# Refining a minibinder against Peroxin-7

The target is Peroxin-7, a receptor for peroxisomal protein import, here from a flowering plant (Mesangiospermae). Its modelled binding site consists mostly of loops, with some strand residues, and mixes aromatic, aliphatic and charged side chains.

Target sequence, which may be only part of the protein: MPVFKTPFNGYAVQFSPFYERRLAVATAQNFGILGNGRLHVLDLSPSPASPIAEVASYDTADGVYDVSWSESRDSLLAAAVADGSVRLYDAALPPPPTPSAPSSSTPARSTPSTTTPSAATPSSPPPGTTPSSSGPPTAPPASEPSANTPTAVWDVREPGSTMIIAGHDFEILSCDWNKYDDCILATASVDKSIKVWDVRNYRVPVAVMNGHSYAVRKVKFSPHRGSLIASCSYDMTVCLWDYMVEDALVGRYDHHTEFAVGVDMSVLVEGLLASTGWDELVYVWQHGTDPRAP

The binder has 76 residues and meets the target mainly through two helices.

Starting binder: SFLYDSEMDKRVKKAVKRYFRRHKKEVKAYKKKLKAQGPSEENRRKQRIVYRRTKEVFRLVFQGGWEELLEEIFGD

Predicted complex (target, then binder):
């Protein structure tokens, strides 16, 4: 299984929407509590000797807890830094010099000339959702005090309205919109469950997926099959689910030796998964057939 | 309480113990650094941030009983 070692604890991972072999990884020292962060840009090589190589990295004065590729600029990245700033990086340009002193919460200056602002939220709504005043669901920051569990969900069919889903017994750590039905939302919680909601009938979940034995840290809908969901958890596993099937668990991956904190599914390569966690490892693999087969 | 008796639960408990030891060491080193610099509003702000971030991680990981662990680290 292809693996890359980061110097710091992994917090988030995202595949490029433009380049099949490109992904970004957000990392933080000391589990994000104290110290620096680093954003890595990685490239997948066909070579078995070096299947994952770093093509750029960017240092920050606080942990990087989330990352998002621009959907309009092929090398533009947004990084959510634990000091409350959003930093923009252009991975096609030389990286800026490493600062010699701790930086304040000043946002990183965009690299020159070709940079456009991007939505910097890692749980952004699917592209091409209805043009409404509805915003994305509020997600807790990746800096990991989630004292304020988001409960507000915008109704995409009623501009300017606020709707509250009392969806979980404990904090919601992640949410993601379905890529094929803009009314379908997944939520992941400290209560160890993943729930799927239809916001048109939001009082009852469409599905409840149990199987993680600790908090579910991230949930992502597949960009290729609308019923598939990837999740990662403090139980050190990544799971793949089909929420439309009664026995929903499709795969369980236990390659991490500490908390699995980030997961993503490639837009460009069907079945390609990435995960990162507190073991300072980034895994990239192709999910296969149903794991229940002998 | 953590009453699971499974191989997965053993792996999680091991990770939690490593996290606790590492964090306790880092907090002690940080307190020593701040003591050498003397009292200031900025140093108190930094200590509050570390406490808050530690509390949230422990709350998510332990799902109960985390107040006693915080006191073990920060109780001076």
């Amino acid at each position: 299984m292809p693996v890359f070692k980061t110097p710091f604890n992994g917090y988030a991972v995202q595949f490029s929407p433009f380049y099949e072999r490109r992904l970004a990884v957000a990392t933080a020292q000391n589990f994000g509590i104290l110290g620096n962060g680093r954003l890595h840009v990685l490239d997948l090589s066909p070579s078995p000797a070096s299947p994952i190589a770093e093509v750029a990295s960017y240092d920050t004065a606080d942990g990087v807890y989330d990352v998002s590729w621009s959907e309009s600029r092929d090398s533009l990245l947004a990084a959510a830094v634990a000091d409350g700033s959003v930093r923009l990086y252009d991975a096609a340009l030389p990286p800026p010099p490493t600062p010699s002193a701790p930086s304040s919460s000043t946002p990183a200056r965009s690299t020159p000339s070709t940079t456009t602002p991007s939505a910097a939220t890692p749980s952004s709504p699917p592209p091409g959702t209805t043009p409404s005043s509805s915003g994305p669901p509020t997600a807790p920051p990746a800096s990991e005090p989630s004292a304020n569990t988001p409960t507000a969900v915008w109704d995409v069919r009623e501009p300017g309205s606020t709707m509250i889903i009392a969806g979980h017994d404990f904090e919601i750590l992640s949410c993601d919109w379905n890529k094929y039905d803009d009314c379908i939302l997944a939520t992941a919680s400290v209560d160890k469950s993943i729930k799927v909601w239809d916001v048109r009938n939001y009082r009852v979940p469409v599905a409840v997926m149990n199987g993680h034995s600790y908090a579910v840290r991230k949930v992502k809908f597949s960009p290729h099959r609308g019923s598939l969901i990837a999740s990662c958890s403090y139980d050190m596993t990544v799971c793949l689910w089909d929420y439309m099937v009664e026995d929903a668990l499709v795969g369980r991956y236990d390659h991490h030796t500490e908390f699995a904190v980030g997961v993503d599914m490639s837009v460009l390569v069907e079945g390609l998964l990435a995960s990162t966690g507190w073991d300072e490892l980034v895994y990239v693999w192709q999910h296969g057939t149903d794991p229940r087969a002998p | 309480s953590f009453l699971y008796d499974s191989e997965m639960d053993k792996r999680v408990k091991k990770a939690v113990k490593r996290y606790f030891r590492r964090h306790k060491k880092e907090v002690k080193a940080y307190k020593k650094k701040l003591k050498a610099q003397g009292p200031s509003e900025e140093n108190r702000r930094k200590q509050r941030i570390v406490y808050r971030r530690t509390k949230e991680v422990f709350r998510l990981v332990f799902q109960g009983g985390w107040e006693e662990l915080l006191e073990e680290i920060f109780g001076d």

All structures and binding effects described here come from computation, and none has been measured. Each variant is built from and compared with the parent, the best design up to that point.

## 1. R53M

R53M, in helix 2, underperforms in silico and is dropped. Binder Arg53 forms a salt bridge with target Asp62, lies against target Ile33, and hydrogen-bonds to the target backbone at Ile33 and Ala82. Methionine lacks the charge and hydrogen-bond donors, which probably explains the decline, although the variant cannot be placed reliably on the target.

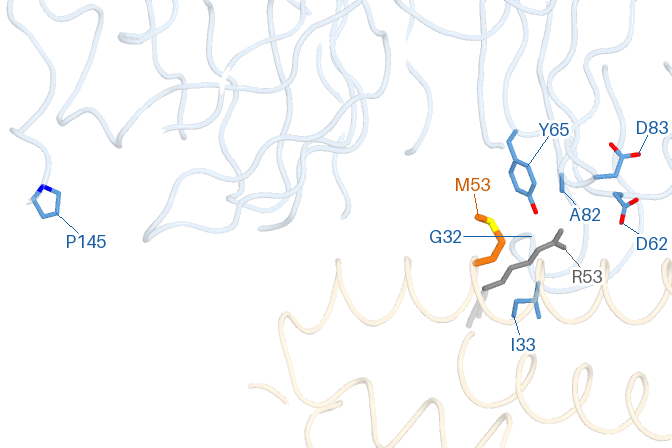
R53M near target Ile33, Asp62 and Ala82, with the old side chain gray, the new one orange and target residues blue. Throughout, dashed lines are the polar contacts of just the one model drawn; the text follows the consensus of the predictions, so the two can differ.

## 2. R53I and L60F

Pairing R53I with L60F scores below the parent, so neither is kept. Isoleucine cannot supply arginine's polar bonds, while phenylalanine enlarges a helix 2 side chain that rested on target Val190. The modelled arrangement is too uncertain to reveal new contacts, and the edits' effects cannot be separated.

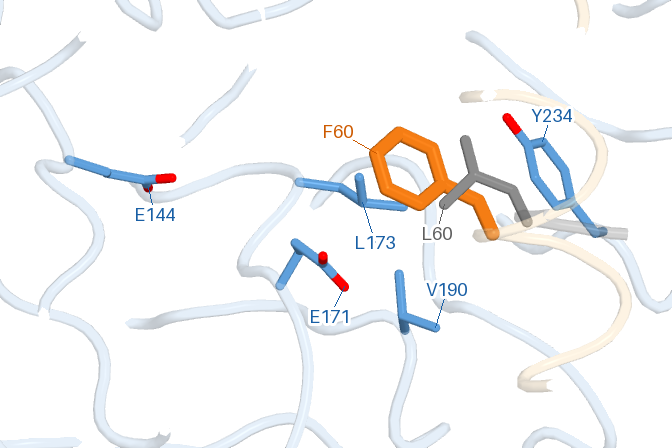
L60F with target Leu173, Val190 and Tyr234.

## 3. H23V and R52H

With H23V and R52H, the variant far outperforms the parent in silico and replaces it. In helix 1, binder His23 touched target Ile33, whereas Val23 meets both Phe31 and Ile33. In helix 2, binder Arg52 lay against target Pro145, while His52 only grazes target Gly128. Binder Phe2 also gains contact with target Arg252. A compact nonpolar valine plausibly suits its hydrophobic neighbours, but either edit could be responsible.

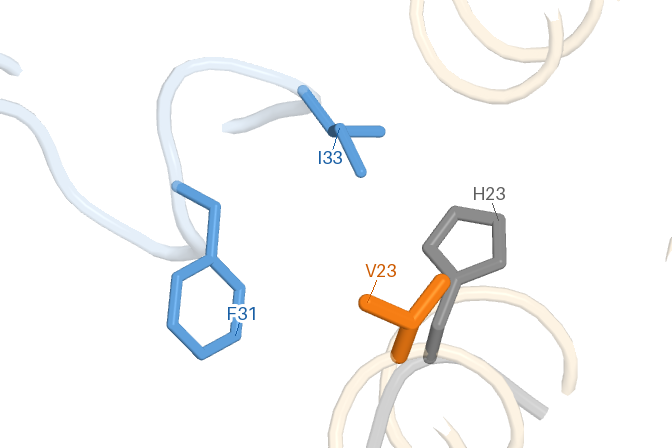
H23V beside target Phe31 and Ile33.

## 4. R59V and L60F

R59V with L60F is predicted to be tolerated, with no gain, and the parent stays. Binder Val59 gives up arginine's salt bridge to target Glu171, while binder Phe60 extends leucine's contact with target Leu173 to Val190 and Tyr234. Extra packing may offset the lost charge pair, though the binder also moves.

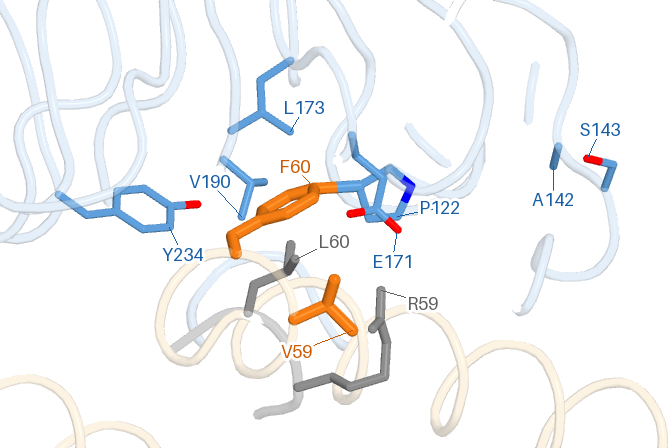
R59V and L60F among target Glu171, Leu173, Val190 and Tyr234.

## 5. D9K and R53Y

The D9K and R53Y variant scores far below the parent and is discarded. In helix 1, binder Lys9 loses aspartate's hydrogen bond to target Tyr214. Binder Tyr53 still touches target Ile33 and reaches Pro137, but the bonds to target Asp62 and Ala82 disappear as the binder repositions. Losing polar anchors on both helices may explain the size of the drop.

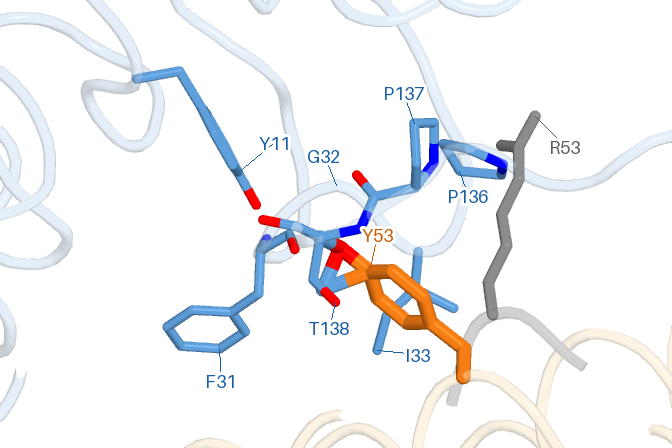
R53Y with target Phe31, Ile33 and Pro137.

## 6. M8S and L60S

Together, M8S and L60S are predicted to be advantageous, and both carry forward. Binder Met8, in helix 1, rested on target Asp235, whereas Ser8 merely brushes target Arg252. Binder Ser60 keeps leucine's contact with target Leu173 and adds a hydrogen bond to target Tyr234. A small hydroxyl-bearing residue may suit that tyrosine, but the paired edits and a change in binder placement leave the cause open.

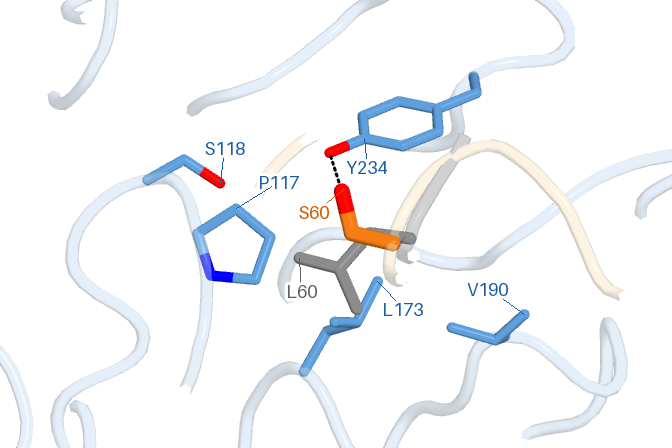
L60S near target Leu173, Val190 and Tyr234, with the old binder superimposed on the new pose.

## 7. Y19L

Y19L scores above the parent, making this variant the new parent. In helix 1, binder Leu19 meets the same target aromatics as tyrosine did: Phe31, Phe259 and Trp278. The smaller, wholly nonpolar side chain probably fits among these rings more comfortably. Other contacts adjust too, and binder Asp9 recovers the hydrogen bond to target Tyr214 that variant 6 had lost.

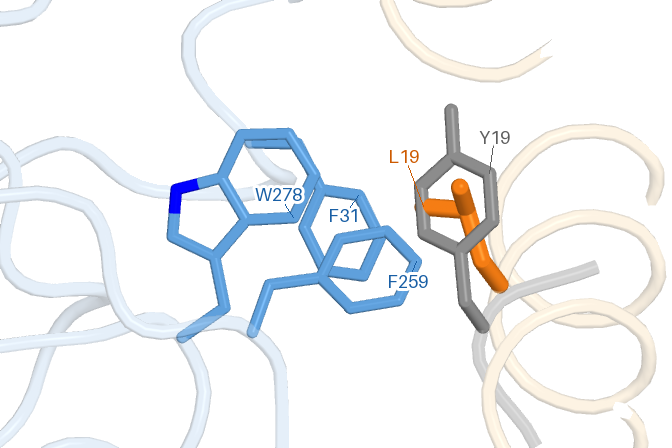
Y19L among target Phe31, Phe259 and Trp278.

## 8. F2Y and E56S

F2Y plus E56S scores level with the parent and is not adopted. Binder Phe2, in a loop, contacts target Gly211, His212, Cys239 and Arg252, while Tyr2 lies against target Leu249 instead. In helix 2, binder Ser56 removes a negative charge near target Glu171 but finds no lasting partner. Any relief of repulsion seems either small or offset by the other edit.

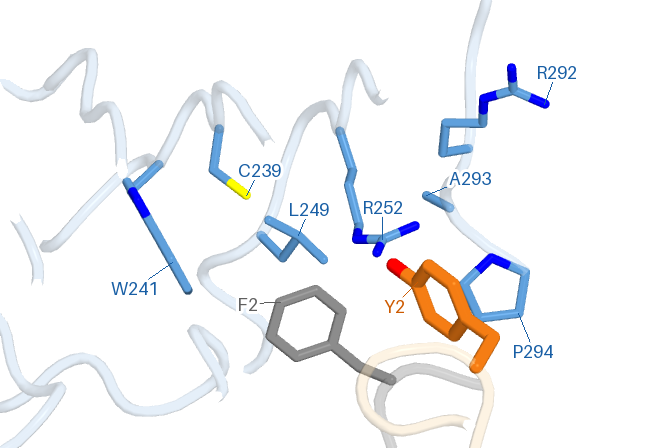
F2Y with target Cys239, Leu249 and Arg252.

## 9. R53D

R53D is predicted to be damaging and is set aside. Binder Asp53 still touches target Ile33, but arginine's salt bridge and backbone hydrogen bonds vanish, and the binder shifts. A short acid cannot pair with target Asp62 or donate to backbone carbonyls. As with methionine, the result suggests that packing alone is insufficient here.

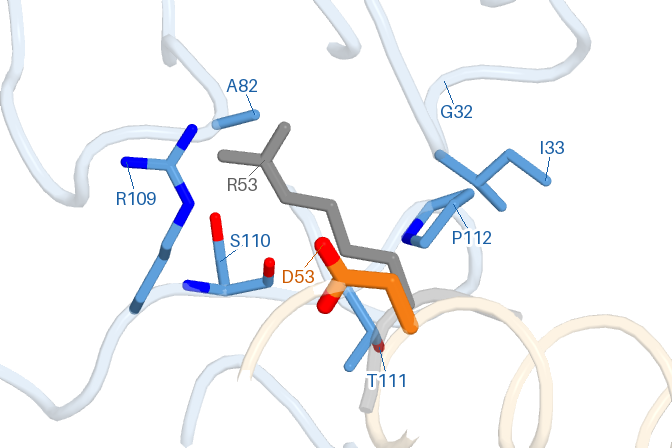
R53D near target Gly32, Ile33 and Ala82.

## 10. A15G and Q63R

Combining A15G and Q63R is neutral in silico, leaving the parent in place. Binder position 15, in helix 1, only skims the target as either residue. In a binder loop, Arg63 preserves glutamine's contact with target Phe170 and its hydrogen bond to the target backbone at Val190. It also reaches target Lys192, where charge repulsion may cancel the added packing.

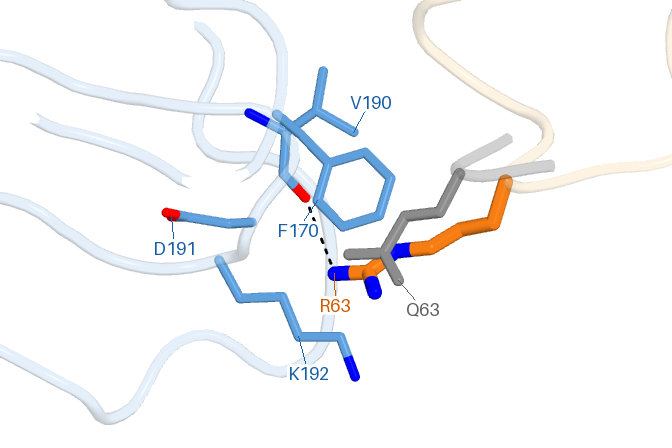
Q63R with target Phe170, Val190 and Lys192.

## 11. D9Y and V61M

D9Y and V61M are predicted to be tolerated as a pair, but are not retained. Binder Tyr9 trades aspartate's hydrogen bond with target Tyr214 for packing against it. In helix 2, binder Met61 sits on target Tyr234 and Phe259, as valine did. Keeping the same partners may explain why little changes.

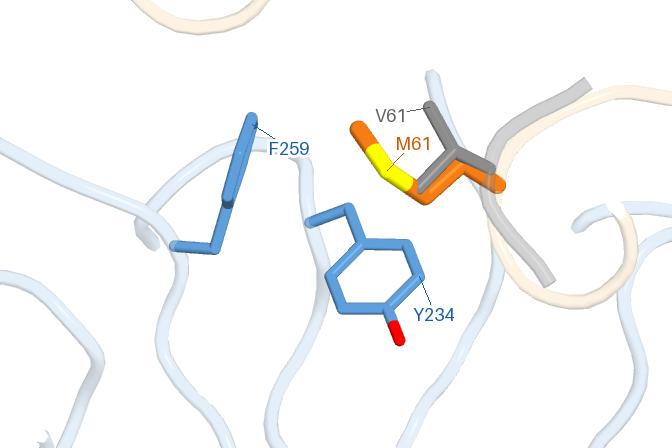
V61M beside target Tyr234 and Phe259.

## 12. F2E and T54F

F2E with T54F underperforms heavily in silico and is rejected. Binder Glu2 loses phenylalanine's contacts, including target Cys239 and Arg252. In helix 2, binder Phe54 presses on target Ile33, which threonine scarcely reached. The binder moves, and its Ser60 no longer packs against target Tyr234. The new charge, the added bulk or both could be responsible.

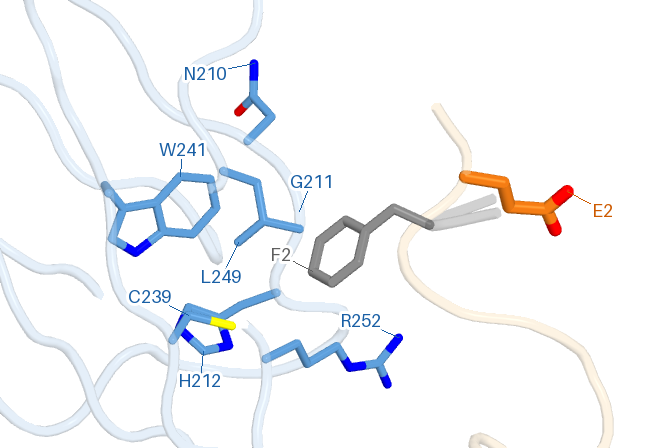
F2E with target His212, Cys239 and Arg252.

## 13. F2R and R11M

The variant carrying F2R and R11M roughly matches the parent in silico, so the parent remains. Binder Arg2 gives up phenylalanine's packing and only brushes target Arg252. In helix 1, binder Met11 settles against target Met236, which arginine hardly met. This nonpolar contact may compensate, or the lost packing may matter little.

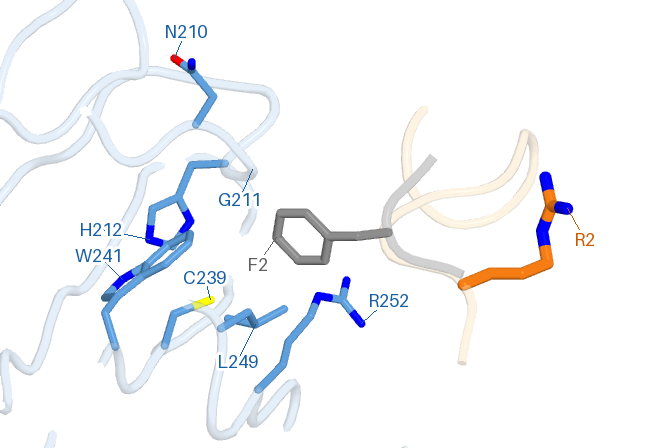
F2R near target His212, Cys239 and Arg252.

## 14. F2L

F2L alone scores about the same as the parent and is not carried forward. Binder Leu2 leaves phenylalanine's partners for target Leu249. Because this edit is isolated, it suggests that the ring's particular contacts are replaceable, however extensive they look.

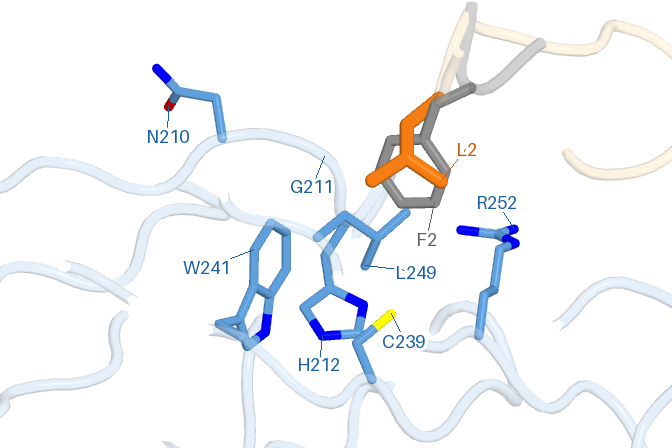
F2L with target Cys239, Leu249 and Arg252.

## 15. R22N and V23I

R22N and V23I, both in helix 1, make no clear predicted difference, and the parent stands. Binder Asn22 loses arginine's hydrogen bond to target Asn30 but stays against target Phe31. Binder Ile23, like valine, covers target Phe31 and Ile33. The preserved packing may matter more than that hydrogen bond.

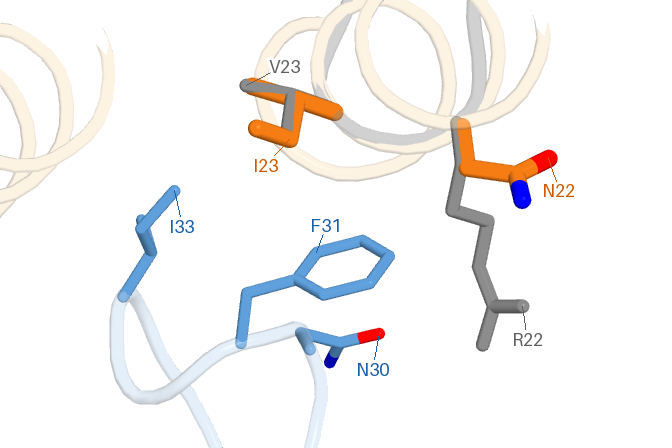
R22N and V23I beside target Asn30, Phe31 and Ile33.

## 16. V50W

V50W, in helix 2, is predicted to be severely damaging and is dropped. Both side chains contact target Leu34, and binder Thr54 gains contact with target Ile33, so the contacts do not explain the loss. Tryptophan may simply be too bulky beside this target loop.

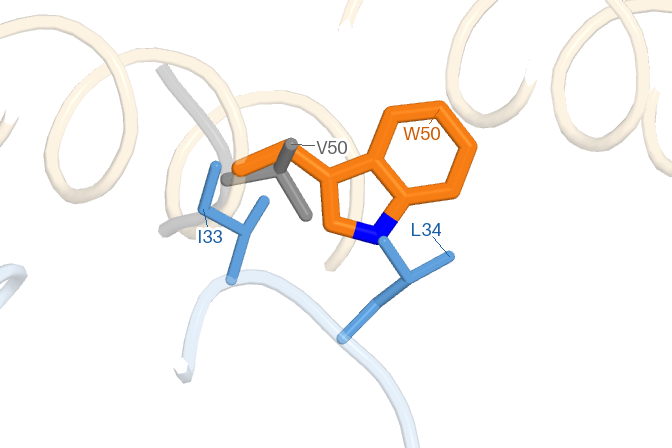
V50W with target Ile33 and Leu34.

## What the predictions favor

The best design is variant 7, which carries M8S, Y19L, H23V, R52H and L60S. It scores far above the starting binder, and its interface is modelled with confidence.

Final binder: SFLYDSESDKRVKKAVKRLFRRVKKEVKAYKKKLKAQGPSEENRRKQRIVYHRTKEVFRSVFQGGWEELLEEIFGD

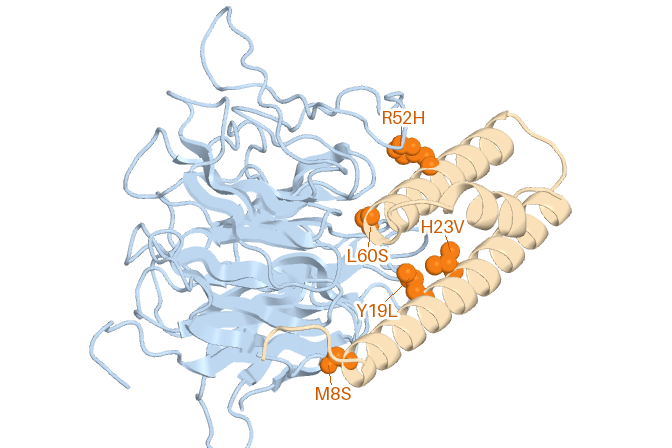
The final complex, with the target pale blue, the binder pale orange and side chains that differ from the start as orange spheres.

The predictions most clearly favor arginine at binder position 53, where it joins target Asp62 and the nearby backbone. Every variant replacing it scores lower.

They also favor moderately sized aliphatic side chains against the target's hydrophobic loops: binder Leu19 among target Phe31, Phe259 and Trp278, binder Val23 against target Phe31 and Ile33, and binder Val50 on target Leu34. Beside target Tyr234, a small hydrogen-bonding residue at binder position 60 and a nonpolar one at 61 appear suitable. Of the retained edits, only Y19L is tested alone, so the others are supported as pairs.

Binder positions 2, 9 and 22 allow some variety. The changes to avoid are replacing binder Arg53, placing tryptophan at binder position 50, and combining an acid at binder position 2 with a bulky aromatic at 54.